Antibody Fv changes against MICA

The target was the Ig-like C1-type domain of human MHC class I polypeptide-related sequence A (MICA).

Target sequence: PMVNVTRSEASEGNITVTCRASGFYPWNITLSWRQDGVSLSHDTQQWGDVLPDGNGTYQTWVATRICQGEEQRFTCYMEHSGNHSTHPVP

Starting Fv, numbered sequentially along each chain: VH: QVQLVQSGAEVKKPGSSVKVSCKASGGSFSDSTVHWVRQAPGQGLEWIGRIILVRDYINYNQKFKGRATITADKSTSTAYMELSSLRSEDTAVYYCARFEVVGDELESYWGQGTLVTVSS VL: QIQLTQSPSSLSASVGDRVTITCSASSSVDGAYWYQQKPGKAPKAWIYYASSLFSGVPSRFSGSGSGTDYTLTISSLQPEDFATYYCQQDNLGDYTFGGGTKVEIK

Backbone model:
Amino acid sequence: PMVNVTRSEASEGNITVTCRASGFYPWNITLSWRQDGVSLSHDTQQWGDVLPDGNGTYQTWVATRICQGEEQRFTCYMEHSGNHSTHPVP
Amino acid sequence: QVQLVQSGAEVKKPGSSVKVSCKASGGSFSDSTVHWVRQAPGQGLEWIGRIILVRDYINYNQKFKGRATITADKSTSTAYMELSSLRSEDTAVYYCARFEVVGDELESYWGQGTLVTVSS
Amino acid sequence: QIQLTQSPSSLSASVGDRVTITCSASSSVDGAYWYQQKPGKAPKAWIYYASSLFSGVPSRFSGSGSGTDYTLTISSLQPEDFATYYCQQDNLGDYTFGGGTKVEIK
């Protein structure tokens, strides 16, 4: 899967970081945010649906809000088909 | 193949609560997302929230946070939406909708709608 | 919260006409969904991700757009296409519908 991490403009010292996974098959995927290597609680994250992208593959996303300046503590964790990767905030 | 059958119409007094059910047949309920949308008479569509069953994740339109509660029972393939502290402006037809992947395409399935009337 | 403006709010057209409906967001969004609704019936999802058709949607329907501006086009209007069309944007799970566009027979 392709994984792309983006960040929003800061608002009151917070930013939204969004991790997007695409081009994967089958549709079953784990995508979540971790702080200092530990998964964030379920209710602090927002998820998108897993939807077809029109190329025989799927896409989805996960987002969370973080304090500006703490980006290095956060990584997006992706697991798909027995493989995993982590992706820092740019 | 997927069918969504909603509970019947309800008449409620202001300040009370309503719980609308949406029973699914066909497809894989546990792998689906169920949306709740309402439409006041003569008005447009308004999104209430959704539950992504595979993730056990629920999110709400901010307008309804604190009043709306979305739940599901995977053993009966039934989703629920409860709206509390009802007001006359909550009078609407409430729809459940489910998106399902079929091949390389997306299908939508909608319940028949549940009219909730709030009057004193 | 993102505001969606649909234009026009209503239109009259003849069978065979090309019809274009627009949806403008107050700030950039990742895509738009489109829905068709006939009087007294539940809506039907029509287009996702700005341009992908839901299953069973006739090929005369198309969608396009990115950022703030999205369109739904019917290349040759048919009698069954007279309905109200709604756009919806997805801003990280914060879904907002436009006000709708009623397509009526001339």

All structures and binding effects described here came from computation, and none was measured.

The first candidate, heavy R55I, probably ranked worse than the starting design, which remained the template. In CDR-H2, isoleucine kept the arginine's packing against target W47 and its backbone hydrogen bond to target H42, but could not replace the hydrogen bond to target T60. Heavy T33 also lost its hold on target D49. New contacts, including a bond from heavy H35 to that aspartate, may not have fully compensated.

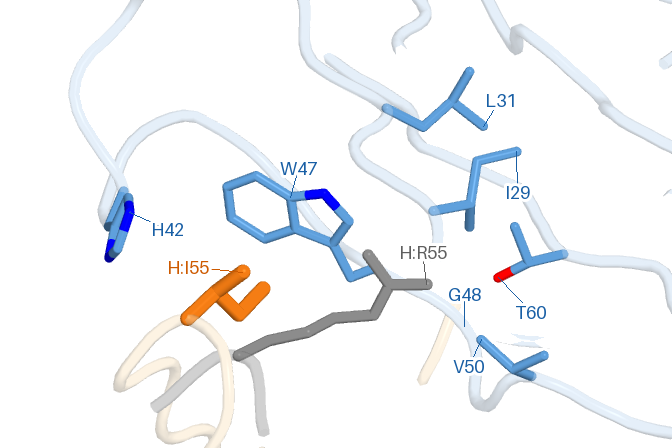
Heavy R55I, with the old side chain in gray, the new one in orange, and target residues including H42, W47 and T60 in blue. Throughout, dashed lines are the polar contacts of just the one model drawn; some don't hold up in repeat predictions, and the text doesn't count them.

Predicted affinity fell with light L92M. Both side chains lay against target W61 from CDR-L3, so the flexible methionine may simply have fitted less well than the branched leucine. Farther off, the hydrogen bonds from heavy T33 to target D49 and heavy R55 to target H42 disappeared.

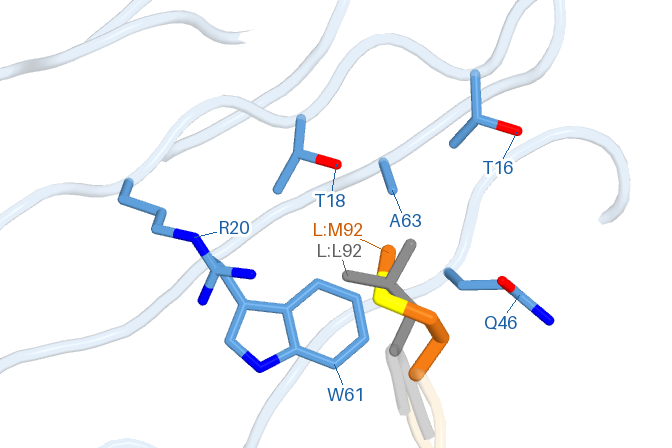
Light L92M near target T18, R20 and W61.

Heavy Y57L came out far behind in the prediction. The CDR-H2 tyrosine had rested against target Q46 and W47. With leucine the antibody could not be placed reliably on the target, leaving no new contacts to interpret.

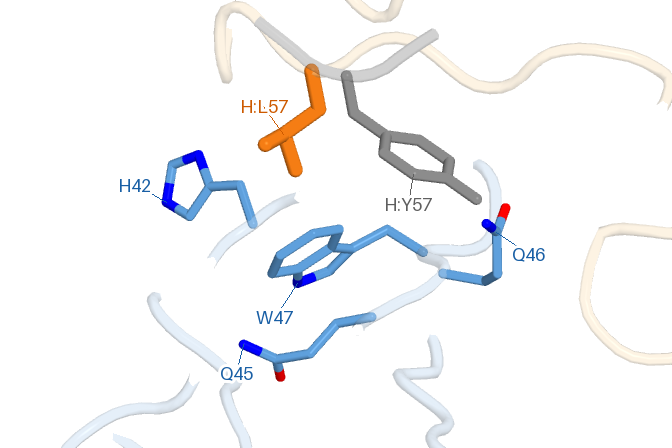
Heavy Y57L beside target H42, Q45, Q46 and W47.

Heavy G103N was predicted to be tolerated, without improving on the template. The CDR-H3 glycine had only grazed target Y58, and asparagine found no lasting partner. Neighboring heavy D104 gained a hydrogen bond to target Y58, while heavy D31 and light Y49 lost some packing, so these and other shifts may have canceled out.

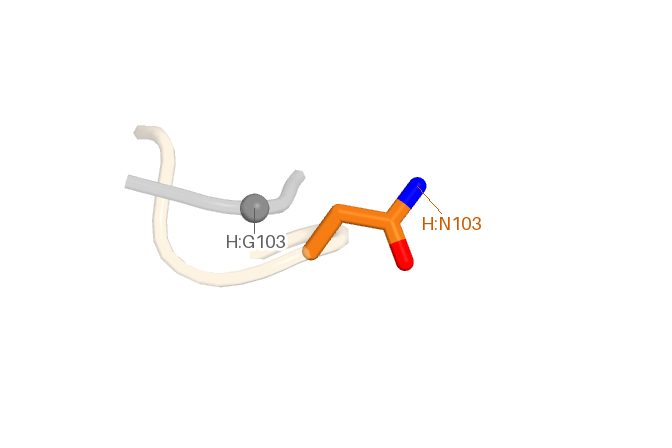
Heavy G103N, with no target residue near enough to draw.

With heavy Y57I, predicted affinity fell sharply. As with leucine, no dependable arrangement of the complex emerged. A purely aliphatic side chain seemed a poor substitute for tyrosine beside target Q46 and W47.

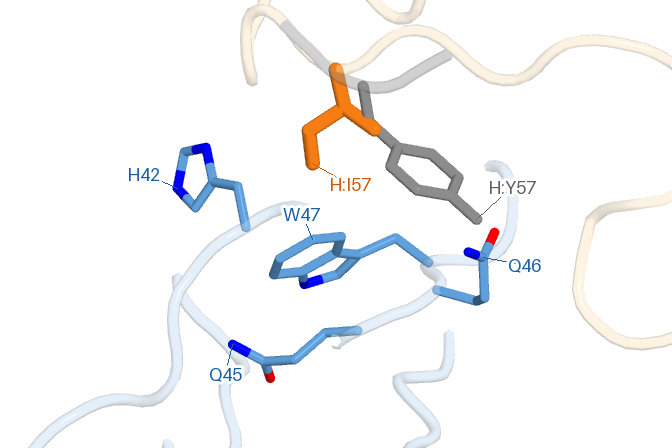
Heavy Y57I with target H42, Q45, Q46 and W47.

Heavy Y57N ranked about level with the template and was not kept. Asparagine only brushed the patch where tyrosine had packed. Heavy N59 gained a hydrogen bond to target Q46, while heavy R50 lost its salt bridge to target D49. The aromatic ring thus appeared dispensable. Tyrosine and asparagine both carry a polar group that leucine and isoleucine lack, which may suit the nearby target glutamines.

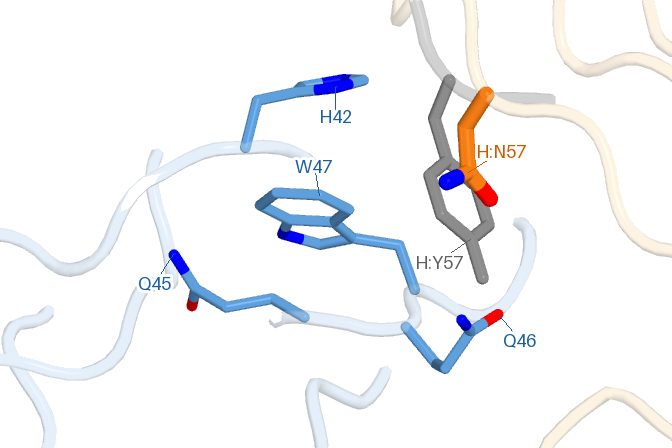
Heavy Y57N alongside target H42, Q45, Q46 and W47.

Heavy D31V left predicted affinity essentially unchanged, and the aspartate stayed. Either residue packed against target W27 from CDR-H1, suggesting that this contact did not depend on a negative charge. An added hydrogen bond from light Y49 to target W61 brought no evident benefit.

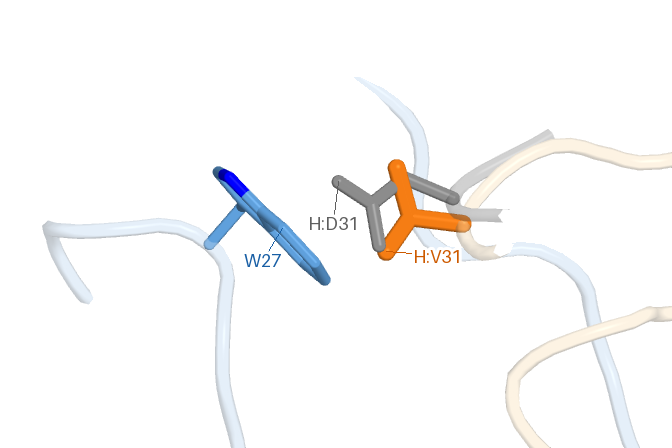
Heavy D31V next to target W27.

The change heavy T33K was predicted to be damaging. The CDR-H1 threonine had both touched and hydrogen-bonded target D49. Lysine still touched it but bonded to the backbone of target V50 instead, and formed no salt bridge despite its positive charge. Its length may have carried the amine past the carboxylate that the short threonine could meet directly.

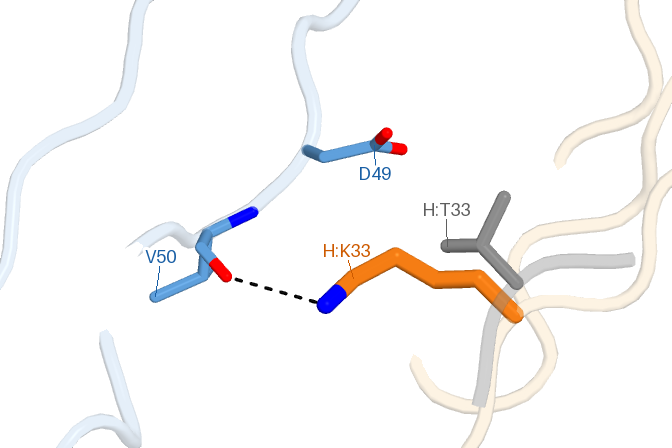
Heavy T33K with target D49 and V50.

Light L92N ranked far worse. Leucine had packed against target W61, whereas the asparagine candidate gave no trustworthy model of the complex. The two residues are similar in size, which pointed to a need for a nonpolar surface against the indole. The earlier, smaller loss with methionine suggested that shape mattered too.

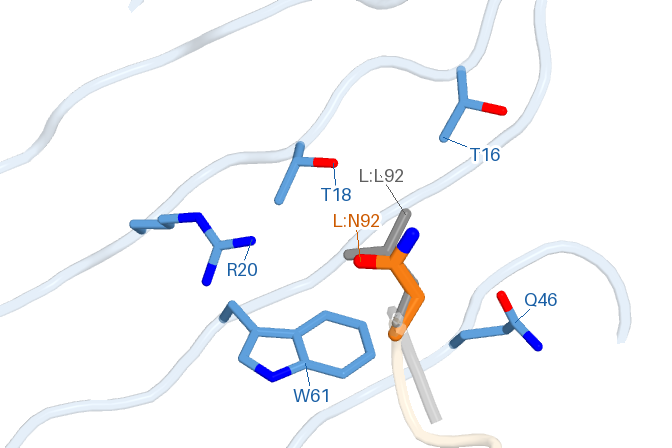
Light L92N near target T16, T18, R20 and W61.

Predicted affinity rose with heavy V101I, and this candidate became the template. The CDR-H3 valine had packed against target P52 and Y58, and isoleucine held both while also reaching target V50. Its extra carbon plausibly filled this hydrophobic patch more completely while preserving valine's branching close to the backbone.

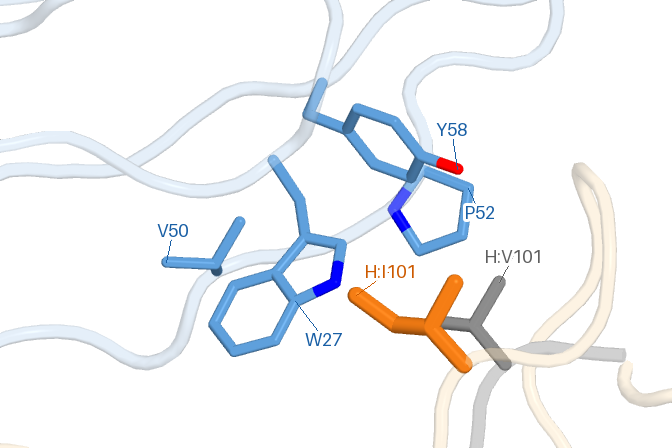
Heavy V101I among target W27, V50, P52 and Y58.

On the template carrying heavy I101, heavy R55I came out about even in the prediction and was not adopted. It again gave up the hydrogen bond to target T60 and kept the packing on target W47. This time it gained a backbone bond to target H42, while heavy D104 bonded to target Y58. Such gains may have offset the losses, which included the contact between heavy T33 and target D49.

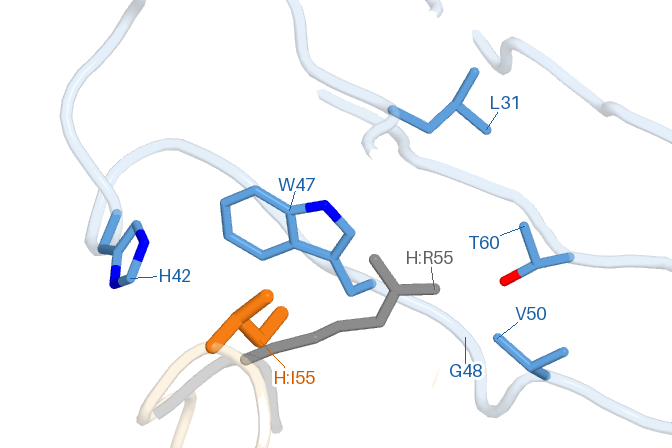
Heavy R55I near target H42, W47, G48 and T60.

Heavy E100F was predicted to be slightly advantageous and was carried forward. Neither glutamate nor phenylalanine made persistent contact with the target from this CDR-H3 position. Heavy I52 shifted its packing from target W47 toward D49, but the contacts did not explain the small gain.

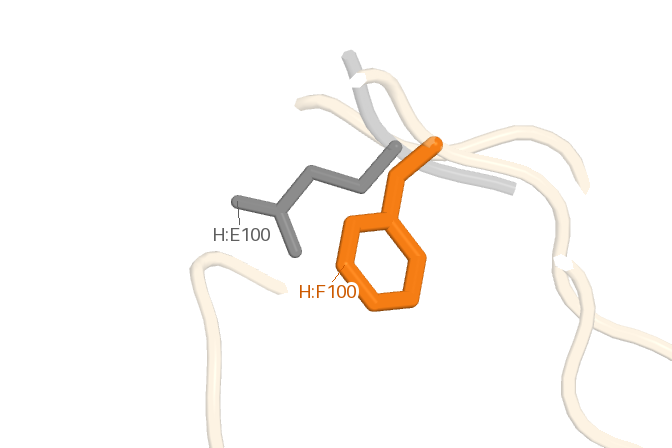
Heavy E100F, with no target residue within drawing distance.

Heavy I52Y ranked worse than the updated template. The CDR-H2 isoleucine had sat against target G48 and D49, while tyrosine lay against target W47 and D49. The larger ring may have fitted less comfortably over a stretch of the target already engaged by heavy T33 and R50.

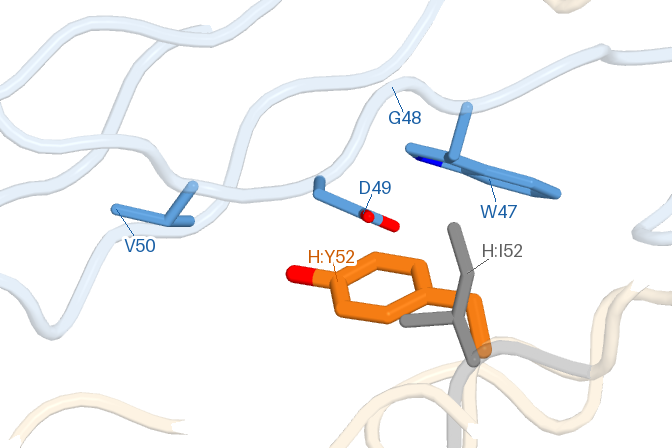
Heavy I52Y beside target W47, G48, D49 and V50.

Light D90E made little difference to predicted affinity, so the template stood. Aspartate had no stable target contact from CDR-L3, and the longer glutamate only skimmed target W61. The same charge and so marginal a contact were consistent with a neutral result.

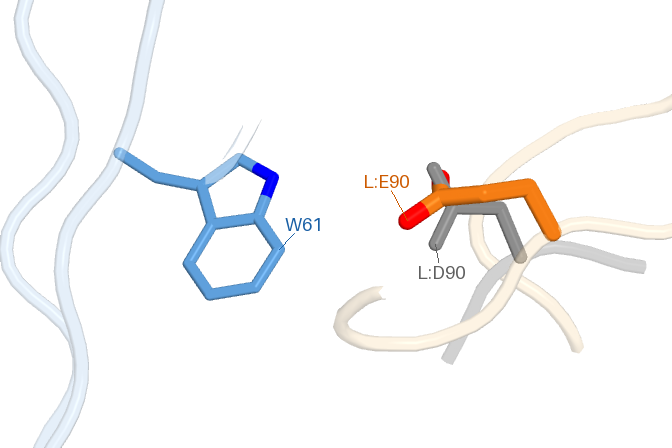
Light D90E next to target W61.

Light S52I came out ahead in the prediction and joined the template. The CDR-L2 serine had made no sustained contact, whereas isoleucine reached target D53 and packed against it. Even a charged residue offers carbon atoms for a nonpolar neighbor to rest on. Heavy D104 also gained packing and a hydrogen bond with target Y25, so the benefit may have been partly indirect.

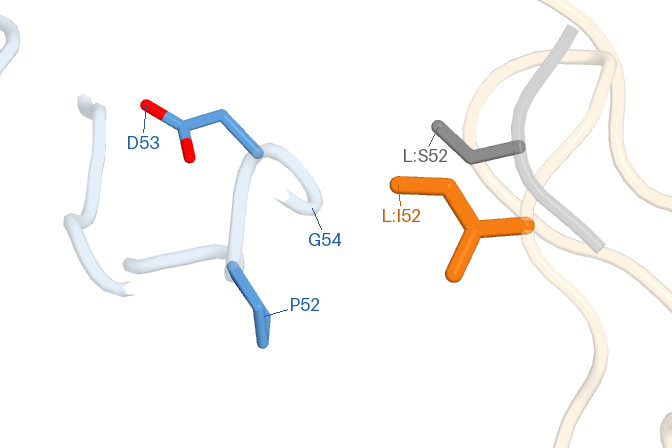
Light S52I with target P52, D53 and G54.

Light Y48F was predicted to be tolerated but offered no gain, and tyrosine was retained. Both rings packed against target P52 from this framework position, suggesting that the hydroxyl contributed little. Heavy D104 lost its contacts with target Y25, while the backbone of heavy G103 gained a hydrogen bond to target Y58.

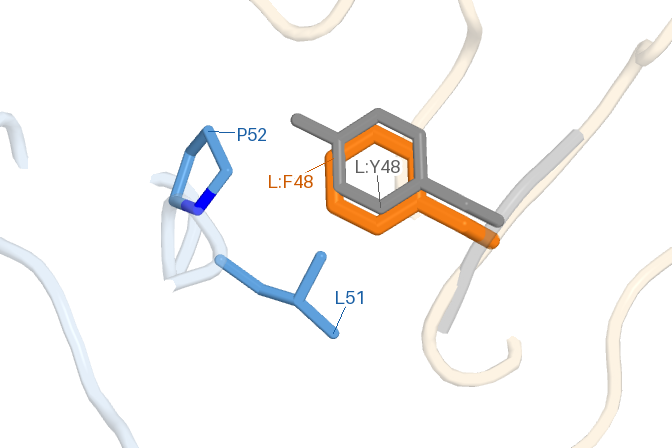
Light Y48F beside target L51 and P52.

The best design combined heavy E100F/V101I with light S52I. It ranked far better than the starting Fv, and its interface was predicted with confidence.

Final sequence: VH: QVQLVQSGAEVKKPGSSVKVSCKASGGSFSDSTVHWVRQAPGQGLEWIGRIILVRDYINYNQKFKGRATITADKSTSTAYMELSSLRSEDTAVYYCARFFIVGDELESYWGQGTLVTVSS VL: QIQLTQSPSSLSASVGDRVTITCSASSSVDGAYWYQQKPGKAPKAWIYYASILFSGVPSRFSGSGSGTDYTLTISSLQPEDFATYYCQQDNLGDYTFGGGTKVEIK

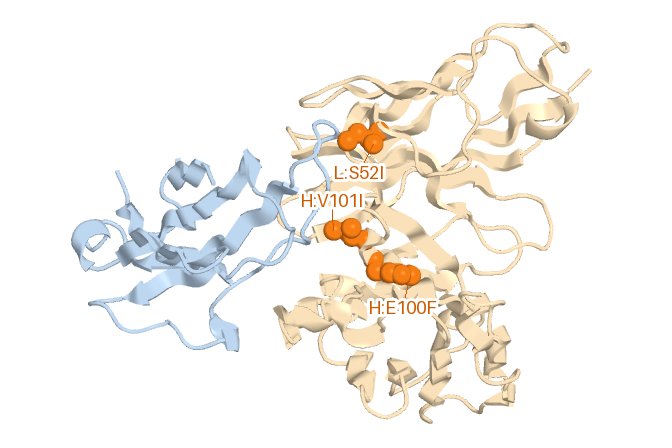
The whole final complex, with the target in pale blue, the Fv in pale orange, and heavy E100F/V101I and light S52I as orange spheres.

Overall, the predictions favored modest additions of nonpolar surface around a preserved polar center. Isoleucine was preferred at heavy 101, where it ended up against target W27, V50 and Y58, and at light 52, against target D53. Phenylalanine at heavy 100 helped slightly without a steady contact of its own. At the center, target D49 took a hydrogen bond from the short heavy T33, a salt bridge from heavy R50 and packing from heavy I52. Further modelled polar links ran from heavy R55 to target T60, heavy D104 to target Y25 and Y58, light D30 to target R20, and light Y49 to target Q59. Of these only heavy R55 was varied, and isoleucine was at best its equal.

The predictions also favored leucine at light 92 against target W61, and tyrosine or asparagine at heavy 57 beside target Q46 and W47. They accepted aspartate or valine at heavy 31, and tyrosine or phenylalanine at light 48. They argued against lysine at heavy 33, tyrosine at heavy 52 and methionine at light 92, and most strongly against leucine or isoleucine at heavy 57 and asparagine at light 92.